Designing a minibinder against a NIPSNAP protein

Our target was a NIPSNAP protein from Actinomycetes, or possibly a single domain of it. The binding site combined helices, strands and a loop, with hydrophobic side chains lying among charged ones.

The target sequence: MDIYELRTYTMASREDLDFYKDVIYPRHLTSFKEFDIHPHGFWTSPQDEEPRLYVLVSAPEGSDLAELGERYMNSPGFRSDVEGFDVSKIRRVDTLTLNPTASSPLQ

The starting binder, a helical protein of 65 residues: SYAEEWNRKVARFFELVEAFQAGDKGALEKIKAVYAELMEMNKTGPHRLELRVYKYIIEEAEASQ

Here is the predicted structure of the unmutated complex.
């Protein structure tokens, strides 16, 4: 089974969220492939008072998620993906590591 | 609380980043000092916040000098 990570990005403004979710984050779909990072869903919530993007990704069983994330953020693909975006508009990233249960559709 | 202290430090981090981007180049050392405090807090708290984005911001600021 894969190891999963729920990532919650809190952005500086709704405008920054819209740019990040609609322009920047989609670029990661290609660069993720080099690192075996598998995207499963990207969401916003109408219940949020702060501008947030929720992302579920996974990596192969046995992956060290902290090490993988460090390598990915230092990669040319990531740097190309964020070109034209002020990364300081990402104000907070919360992470939660998740293991699938036996009945989970995602394994 | 831990969460309130964390949020205050993050708010100060971005206040200093905004000052740096507006031309206060002396803010860079203060940004790094707040980052070091966040790293220390992260060692002992139940809070699991990713610090990589803050490190990336510092590296970009250093490269802009």
């Amino acid at each position: 089974m894969d190891i999963y990570e729920l990532r919650t990005y809190t952005m500086a403004s709704r405008e920054d969220l819209d740019f990040y979710k609609d322009v920047i984050y989609p670029r990661h779909l290609t660069s993720f492939k080099e690192f075996d990072i598998h995207p499963h869903g990207f969401w916003t919530s109408p219940q949020d008072e702060e501008p947030r993007l929720y992302v579920l990704v996974s990596a192969p069983e046995g992956s060290d998620l902290a090490e993988l994330g460090e390598r990915y953020m230092n990669s040319p693909g990531f740097r190309s993906d964020v070109e034209g975006f002020d990364v300081s508009k990402i104000r907070r990233v919360d992470t939660l590591t998740l293991n699938p249960t036996a009945s989970s559709p995602l394994q | 609380s831990y969460a309130e202290e964390w949020n205050r430090k993050v708010a100060r981090f971005f206040e200093l980043v905004e000052a740096f981007q507006a031309g206060d180049k002396g803010a860079l050392e203060k940004i790094k000092a707040v980052y070091a405090e966040l790293m220390e807090m992260n060692k002992t708290g139940p809070h699991r916040l990713e610090l990589r984005v803050y490190k990336y911001i510092i590296e970009e600021a250093e490269a802009s000098q």

Nothing here was measured: every structure and every binding effect was a computational prediction. The binder faced the target with its first and third helices. A script chose the edits, applying each set to the best design so far, which I'll call the parent sequence.

We began with A11E/F14L/E50Q. Binder Ala11 had no lasting contact, Phe14 lay against target Ser88 and Arg91, and Glu50 formed a salt bridge with Arg7 and a backbone hydrogen bond with Val93. This variant was predicted to bind more tightly than the start, and became the parent sequence. The binder shifted: Gln50 rested on target Arg92 and Val93, hydrogen bonding to the latter's backbone, while binder Arg48 left Thr95 for Asp64, Ala66 and Glu70. Leu14 kept only Arg91, and Glu11 found no partner. The new seating may have helped, but no single edit could be credited.

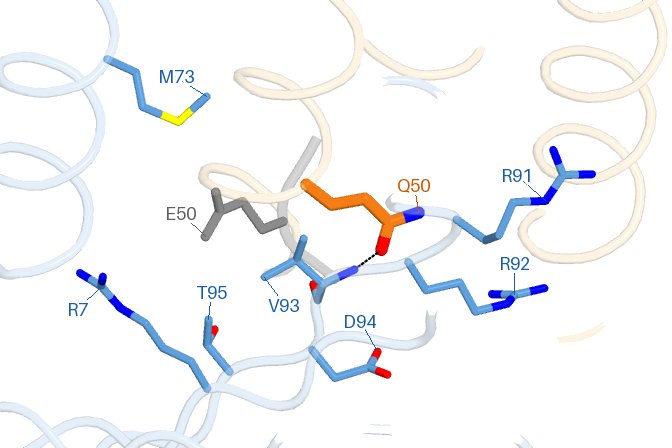
E50Q, with the old side chain gray, the new one orange, and target residues including Arg7, Arg92 and Val93 blue. The close-ups each come from a single predicted structure, whose polar contacts are dashed; the text counts only contacts that most of the models share.

Next came V17D/R52Y/E59D. Binder Val17 grazed target Ser88, Arg52 lay along Glu70 and Met73 and hydrogen bonded to Asn74 and the Met73 backbone, and Glu59 made no regular contact. Predicted binding was far weaker than for the parent sequence. Tyr52 bonded to the Ala66 backbone instead, and binder Gln21 lost its hydrogen bonds to target Asp86 and Ser88. Perhaps placing Asp17 near that acidic loop disturbed it, though the edits were not separated.

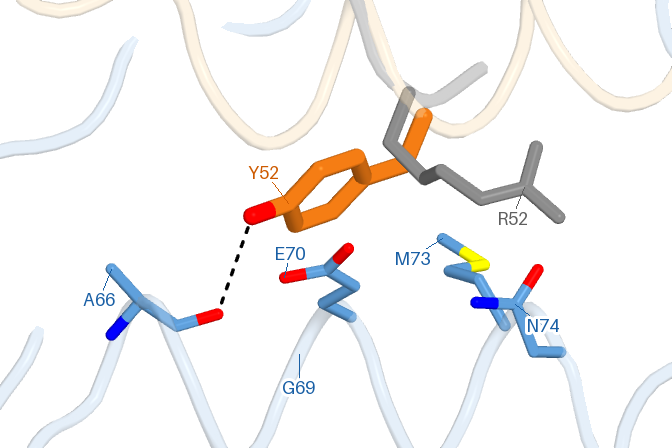
R52Y beside target Ala66, Gly69, Glu70, Met73 and Asn74.

Q21Y changed only that glutamine, the partner of target Asp86 and Ser88. The modelled association was disfavored relative to the parent sequence. Tyr21 held neither residue, suggesting that its rigid ring could not place a polar group where the flexible amide had.

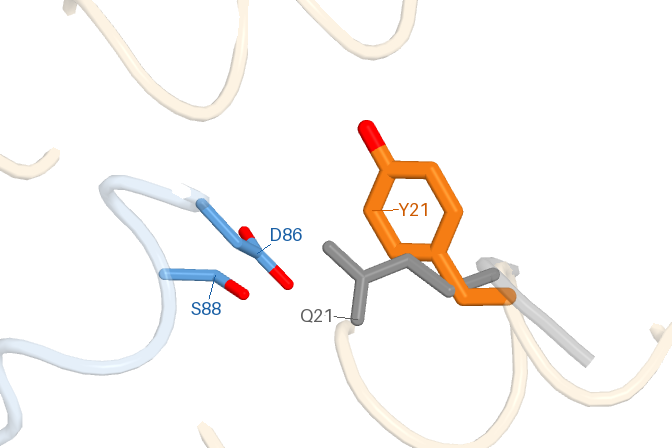
Q21Y with target Asp86 and Ser88.

R48V replaced a binder arginine that touched target Ala66 and formed salt bridges with Asp64 and Glu70. The variant was predicted to bind about as tightly as the parent sequence, which stayed in place. Val48 retained only Ala66. Those salt bridges apparently added little, as often happens where water competes for the charges.

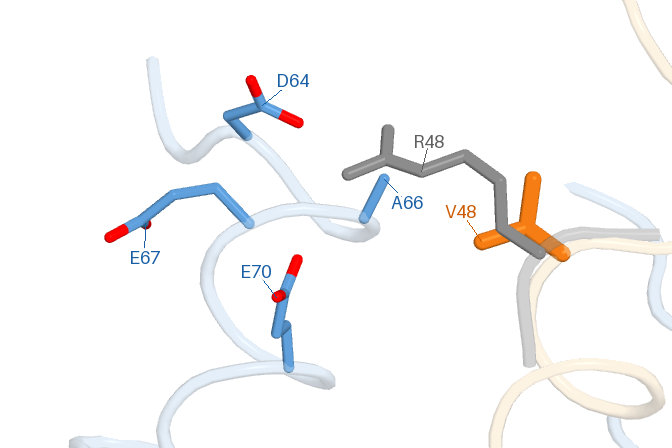
R48V near target Asp64, Ala66, Glu67 and Glu70.

P46E altered a binder loop proline that just brushed target Thr95. This design was computed to bind more strongly, and became the parent sequence. Glu46 also only brushed Thr95, so its contacts did not explain the gain; a freer loop backbone was one possibility.

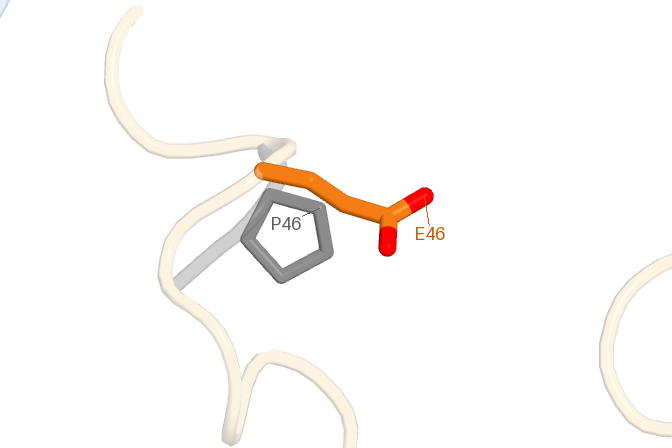
P46E, with no target residue near enough to be drawn.

Y54D took away a binder tyrosine that hydrogen bonded to the backbone of target Arg91. The predicted association was less favorable than that of the parent sequence. Asp54 engaged nothing, and binder Gln50 no longer rested on Val93. Aspartate was probably too short to reach the strand.

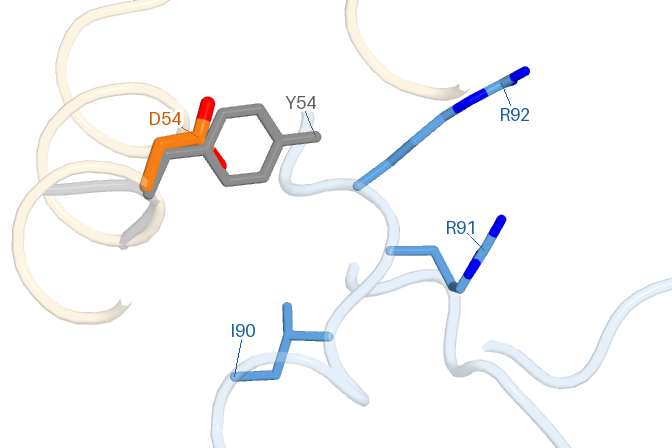
Y54D alongside target Ile90, Arg91 and Arg92.

Then came E18Q/L49M/Y54H/E60Q. Binder Glu18 skimmed target Arg91, Leu49 sat against Arg7, Gly69, Val93 and Thr95, Tyr54 held the Arg91 backbone, and Glu60 paired with Arg79. The variant was expected to bind far less tightly than the parent sequence. Met49 kept just Arg7 and Thr95, and the other new residues made no persistent contact. Binder Gln50 also let go of Val93, and Val53 of Ile90, so a general loosening along the strand seemed the likely cause.

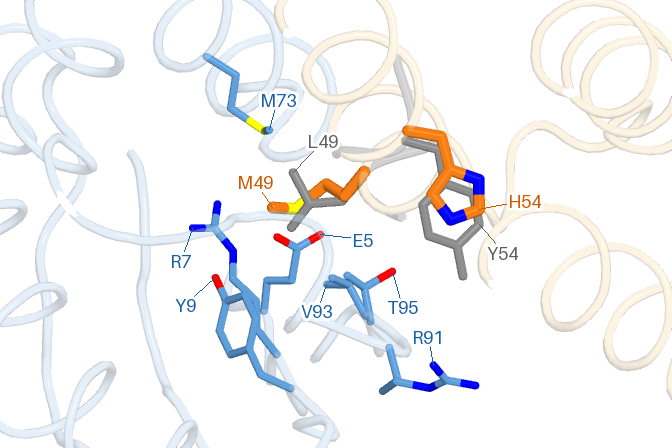
L49M and Y54H among target residues including Arg7, Arg91, Val93 and Thr95.

Q50F/R52K/I57E fell entirely in the third helix. Binder Gln50 had held target Arg92 and Val93, Arg52 had engaged Glu70, Met73 and Asn74, and Ile57 had leaned on Val87 and Ser88. Computed binding was far weaker than for the parent sequence. No reliable complex emerged, so there were no new contacts to read. Losing a hydrogen-bonding amide while putting a charge against a valine could plausibly have contributed.

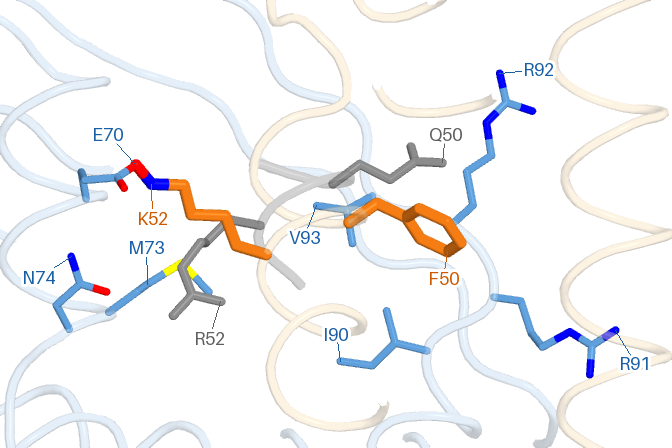
Q50F and R52K with target residues including Glu70, Met73, Asn74, Arg92 and Val93.

In E11L/R48E/R52M/Y54E, the outgoing residues were all polar contacts. Binder Glu11 by now paired with target Arg92, Arg48 with Asp64 and Glu70, Arg52 bonded to Met73 and Asn74, and Tyr54 to Arg91. The predicted association was strongly disfavored relative to the parent sequence. Again the binder's placement was uncertain. I would suspect the combined loss of these partners, and perhaps repulsion between Glu48 and the target's acids.

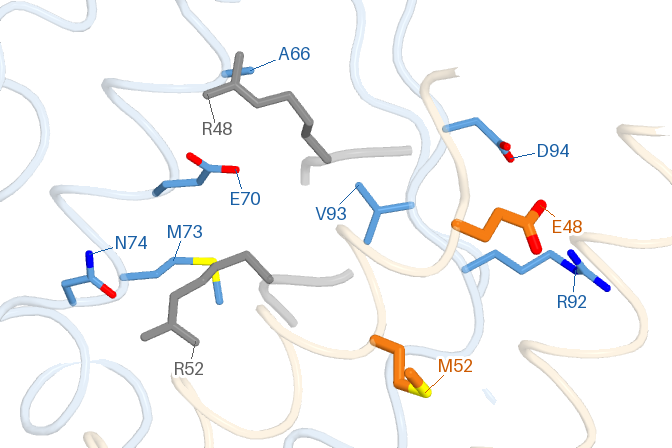
R48E and R52M laid onto the earlier design's pose, near target residues including Ala66, Glu70, Met73 and Asn74.

E11L/Q21A/R52Q/E60D replaced the binder's partners for target Arg92, for Asp86 and Ser88, for Glu70, Met73 and Asn74, and for Arg79, respectively. This variant was predicted to bind less tightly than the parent sequence. Leu11, Ala21 and Asp60 all lacked partners, while Gln52 turned to Gly69 and the Ala66 backbone. Binder Arg48 switched to target Glu5 and Lys55 picked up Glu70, apparently without making up the loss.

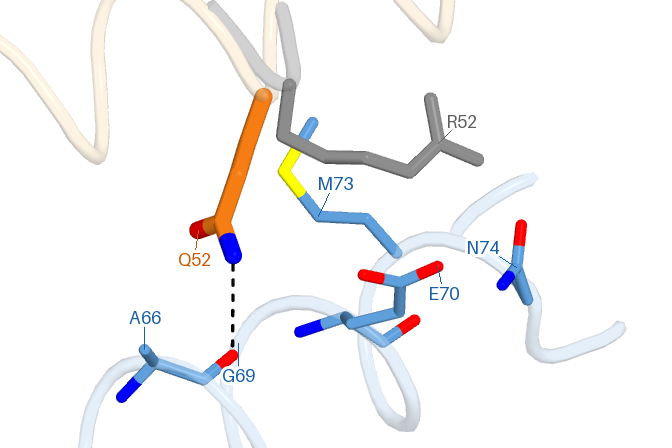
R52Q amid target Ala66, Gly69, Glu70, Met73 and Asn74.

Q21K/R52Q/Y56F revisited binder Gln21, bonded to target Asp86 and Ser88, and Arg52, lying by Glu70, Met73 and Asn74. It also changed Tyr56, which rested on Phe78, Val82 and Val87. Predicted binding was about as strong as for the parent sequence, which we kept. Lys21 formed a salt bridge with Asp86 and still bonded to Ser88, though close to the target's positive Lys89. Gln52 moved as before, and Phe56 added Met73 to its hydrophobic neighbors. So Arg52 was replaceable in this company, possibly because the other edits compensated.

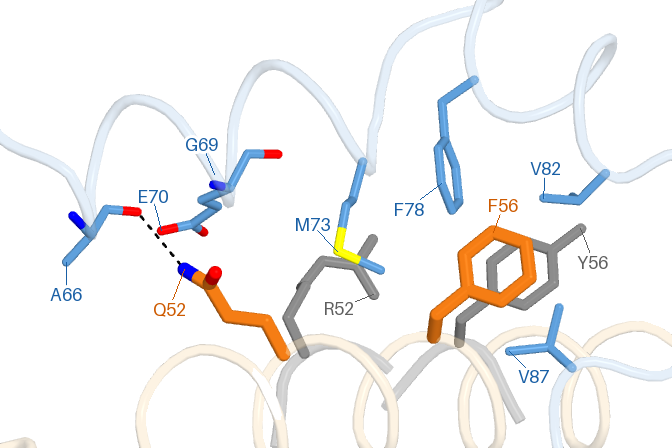
Y56F and R52Q with target residues including Ala66, Gly69, Met73, Phe78, Val82 and Val87.

Next was L14F/A33E/A36S/Y56W. Binder Leu14 touched target Arg91, the alanines on the second helix stood clear of the target, and Tyr56 occupied the patch of Phe78, Val82 and Val87. The modelled association was favored over the parent sequence, and this design took its place. The restored Phe14 regained Ser88, and Trp56 covered Met73 as well as the old patch; Glu33 and Ser36 stayed out of contact. Binder Arg52 and Lys55 paired with Glu70 and Arg48 moved to Glu5, while Gln21 lost Asp86. The larger aromatic surfaces were the likeliest explanation, although neither was tested alone.

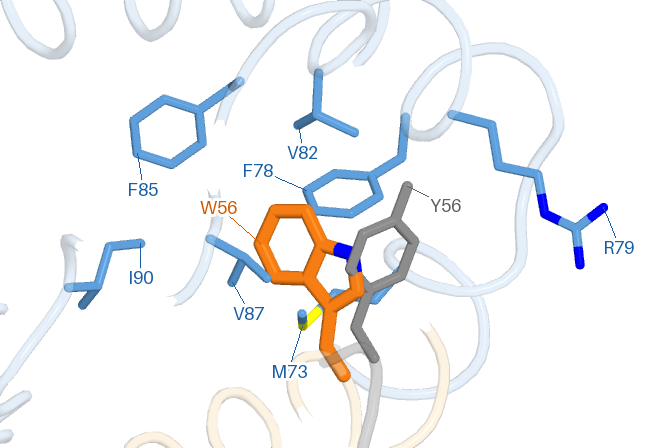
Y56W among target residues including Met73, Phe78, Val82 and Val87.

K55A removed the binder lysine paired with target Glu70. The variant was predicted to bind about as tightly as the parent sequence, and was not carried forward. Ala55 touched nothing, and binder Arg52 lay less closely against Glu70. The lysine's salt bridge seemed dispensable, perhaps because Arg52 supplied a positive charge nearby.

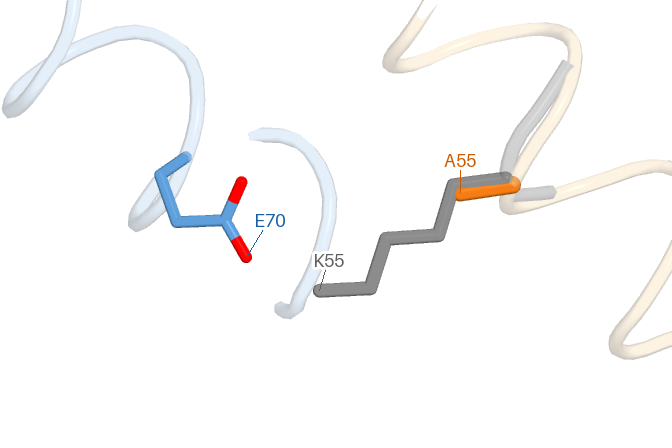
K55A opposite target Glu70.

I57T changed the binder isoleucine lying against target Val87 and Ser88. Computed binding matched that of the parent sequence, which again stayed. Thr57 kept Ser88 but not Val87, suggesting that a smaller, uncharged, branched side chain sufficed here.

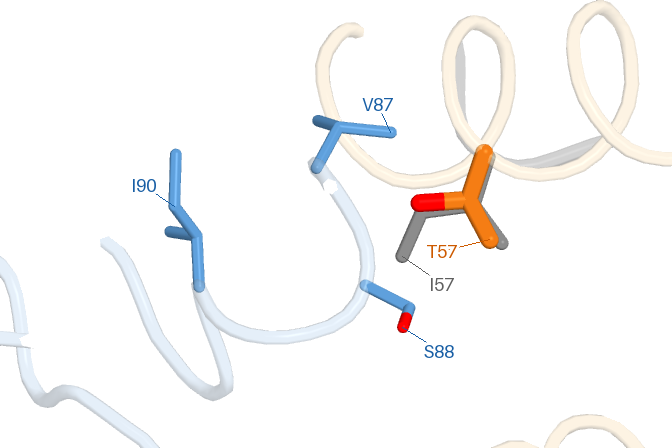
I57T by target Val87, Ser88 and Ile90.

V10S concerned a binder valine in only glancing contact with target Arg91. The predicted association was disfavored relative to the parent sequence. Ser10 had no contact, and binder Gln50 and Tyr54 lost their hydrogen bonds to the backbones of target Val93 and Arg91. The valine may have helped hold those residues in position.

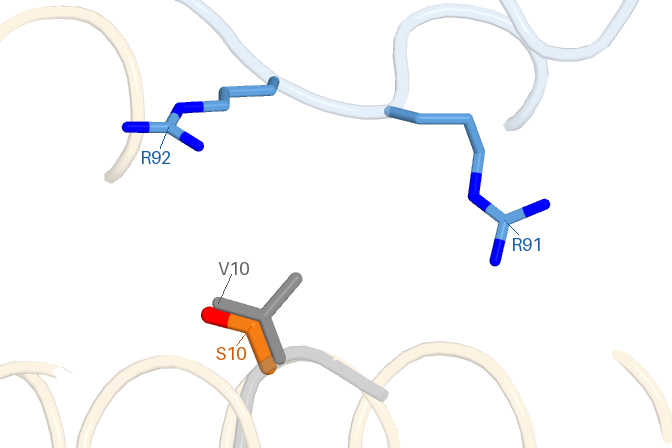
V10S near target Arg91 and Arg92.

In R48S/R52Q/Y54A/E60D, binder Arg48 had contacted target Glu5 and Ala66, Arg52 had held Glu70, Met73 and Asn74, Tyr54 the Arg91 backbone, and Glu60 had rested on Val87. This variant was expected to bind less tightly than the parent sequence. Ser48 kept Ala66, Gln52 lay on Glu70 and Met73 without the polar bonds, Asp60 hardly reached Val87, and Ala54 touched nothing. Since changes at 48 and 52 had been tolerated before, the missing tyrosine was my main suspect.

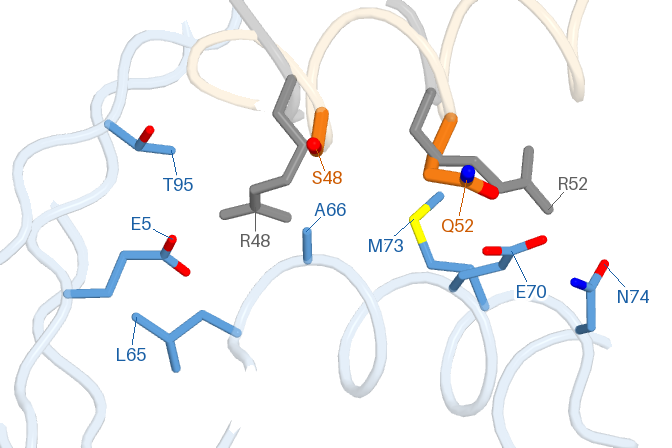
R52Q and R48S with target residues including Glu5, Ala66, Glu70, Met73 and Asn74.

The best design overall was therefore the one produced by L14F/A33E/A36S/Y56W. It differed from the start by A11E/A33E/A36S/P46E/E50Q/Y56W and was predicted to bind far more strongly, with a confidently modelled interface.

Its sequence: SYAEEWNRKVERFFELVEAFQAGDKGALEKIKEVYSELMEMNKTGEHRLQLRVYKWIIEEAEASQ

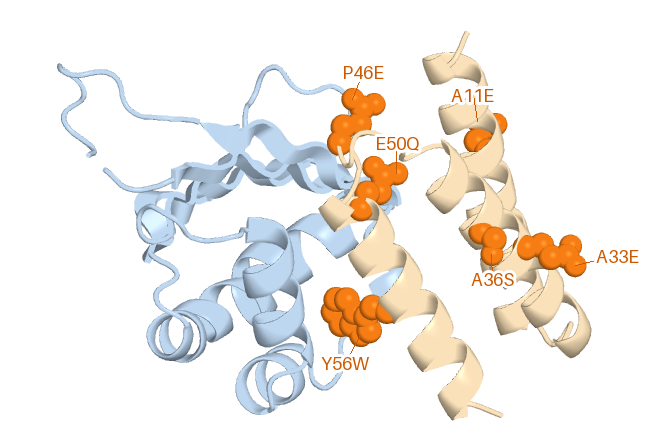
The final complex, with the target pale blue, the binder pale orange, and side chains that differ from the start as orange spheres.

So what did this target want? The predictions favored hydrogen bonds to its strand backbone, from binder Tyr54 to Arg91 and Gln50 to Val93, with hydrophobic support from Val10, Leu49 and Val53. They favored an aromatic residue at binder position 56, tryptophan in the best design, over target Met73, Phe78, Val82 and Val87, with Phe14 against Ser88 and Arg91. Position 21 suited a flexible polar side chain that could reach Ser88, position 46 favored glutamate over proline, and arginine was a reasonable but not essential choice at 52.

The predictions were indifferent to the salt bridges from binder positions 48 and 55, each removed alone, and accepted threonine at 57. They argued against tyrosine at 21, serine at 10, shorter side chains at 54, and combinations of edits that stripped away several polar contacts at once.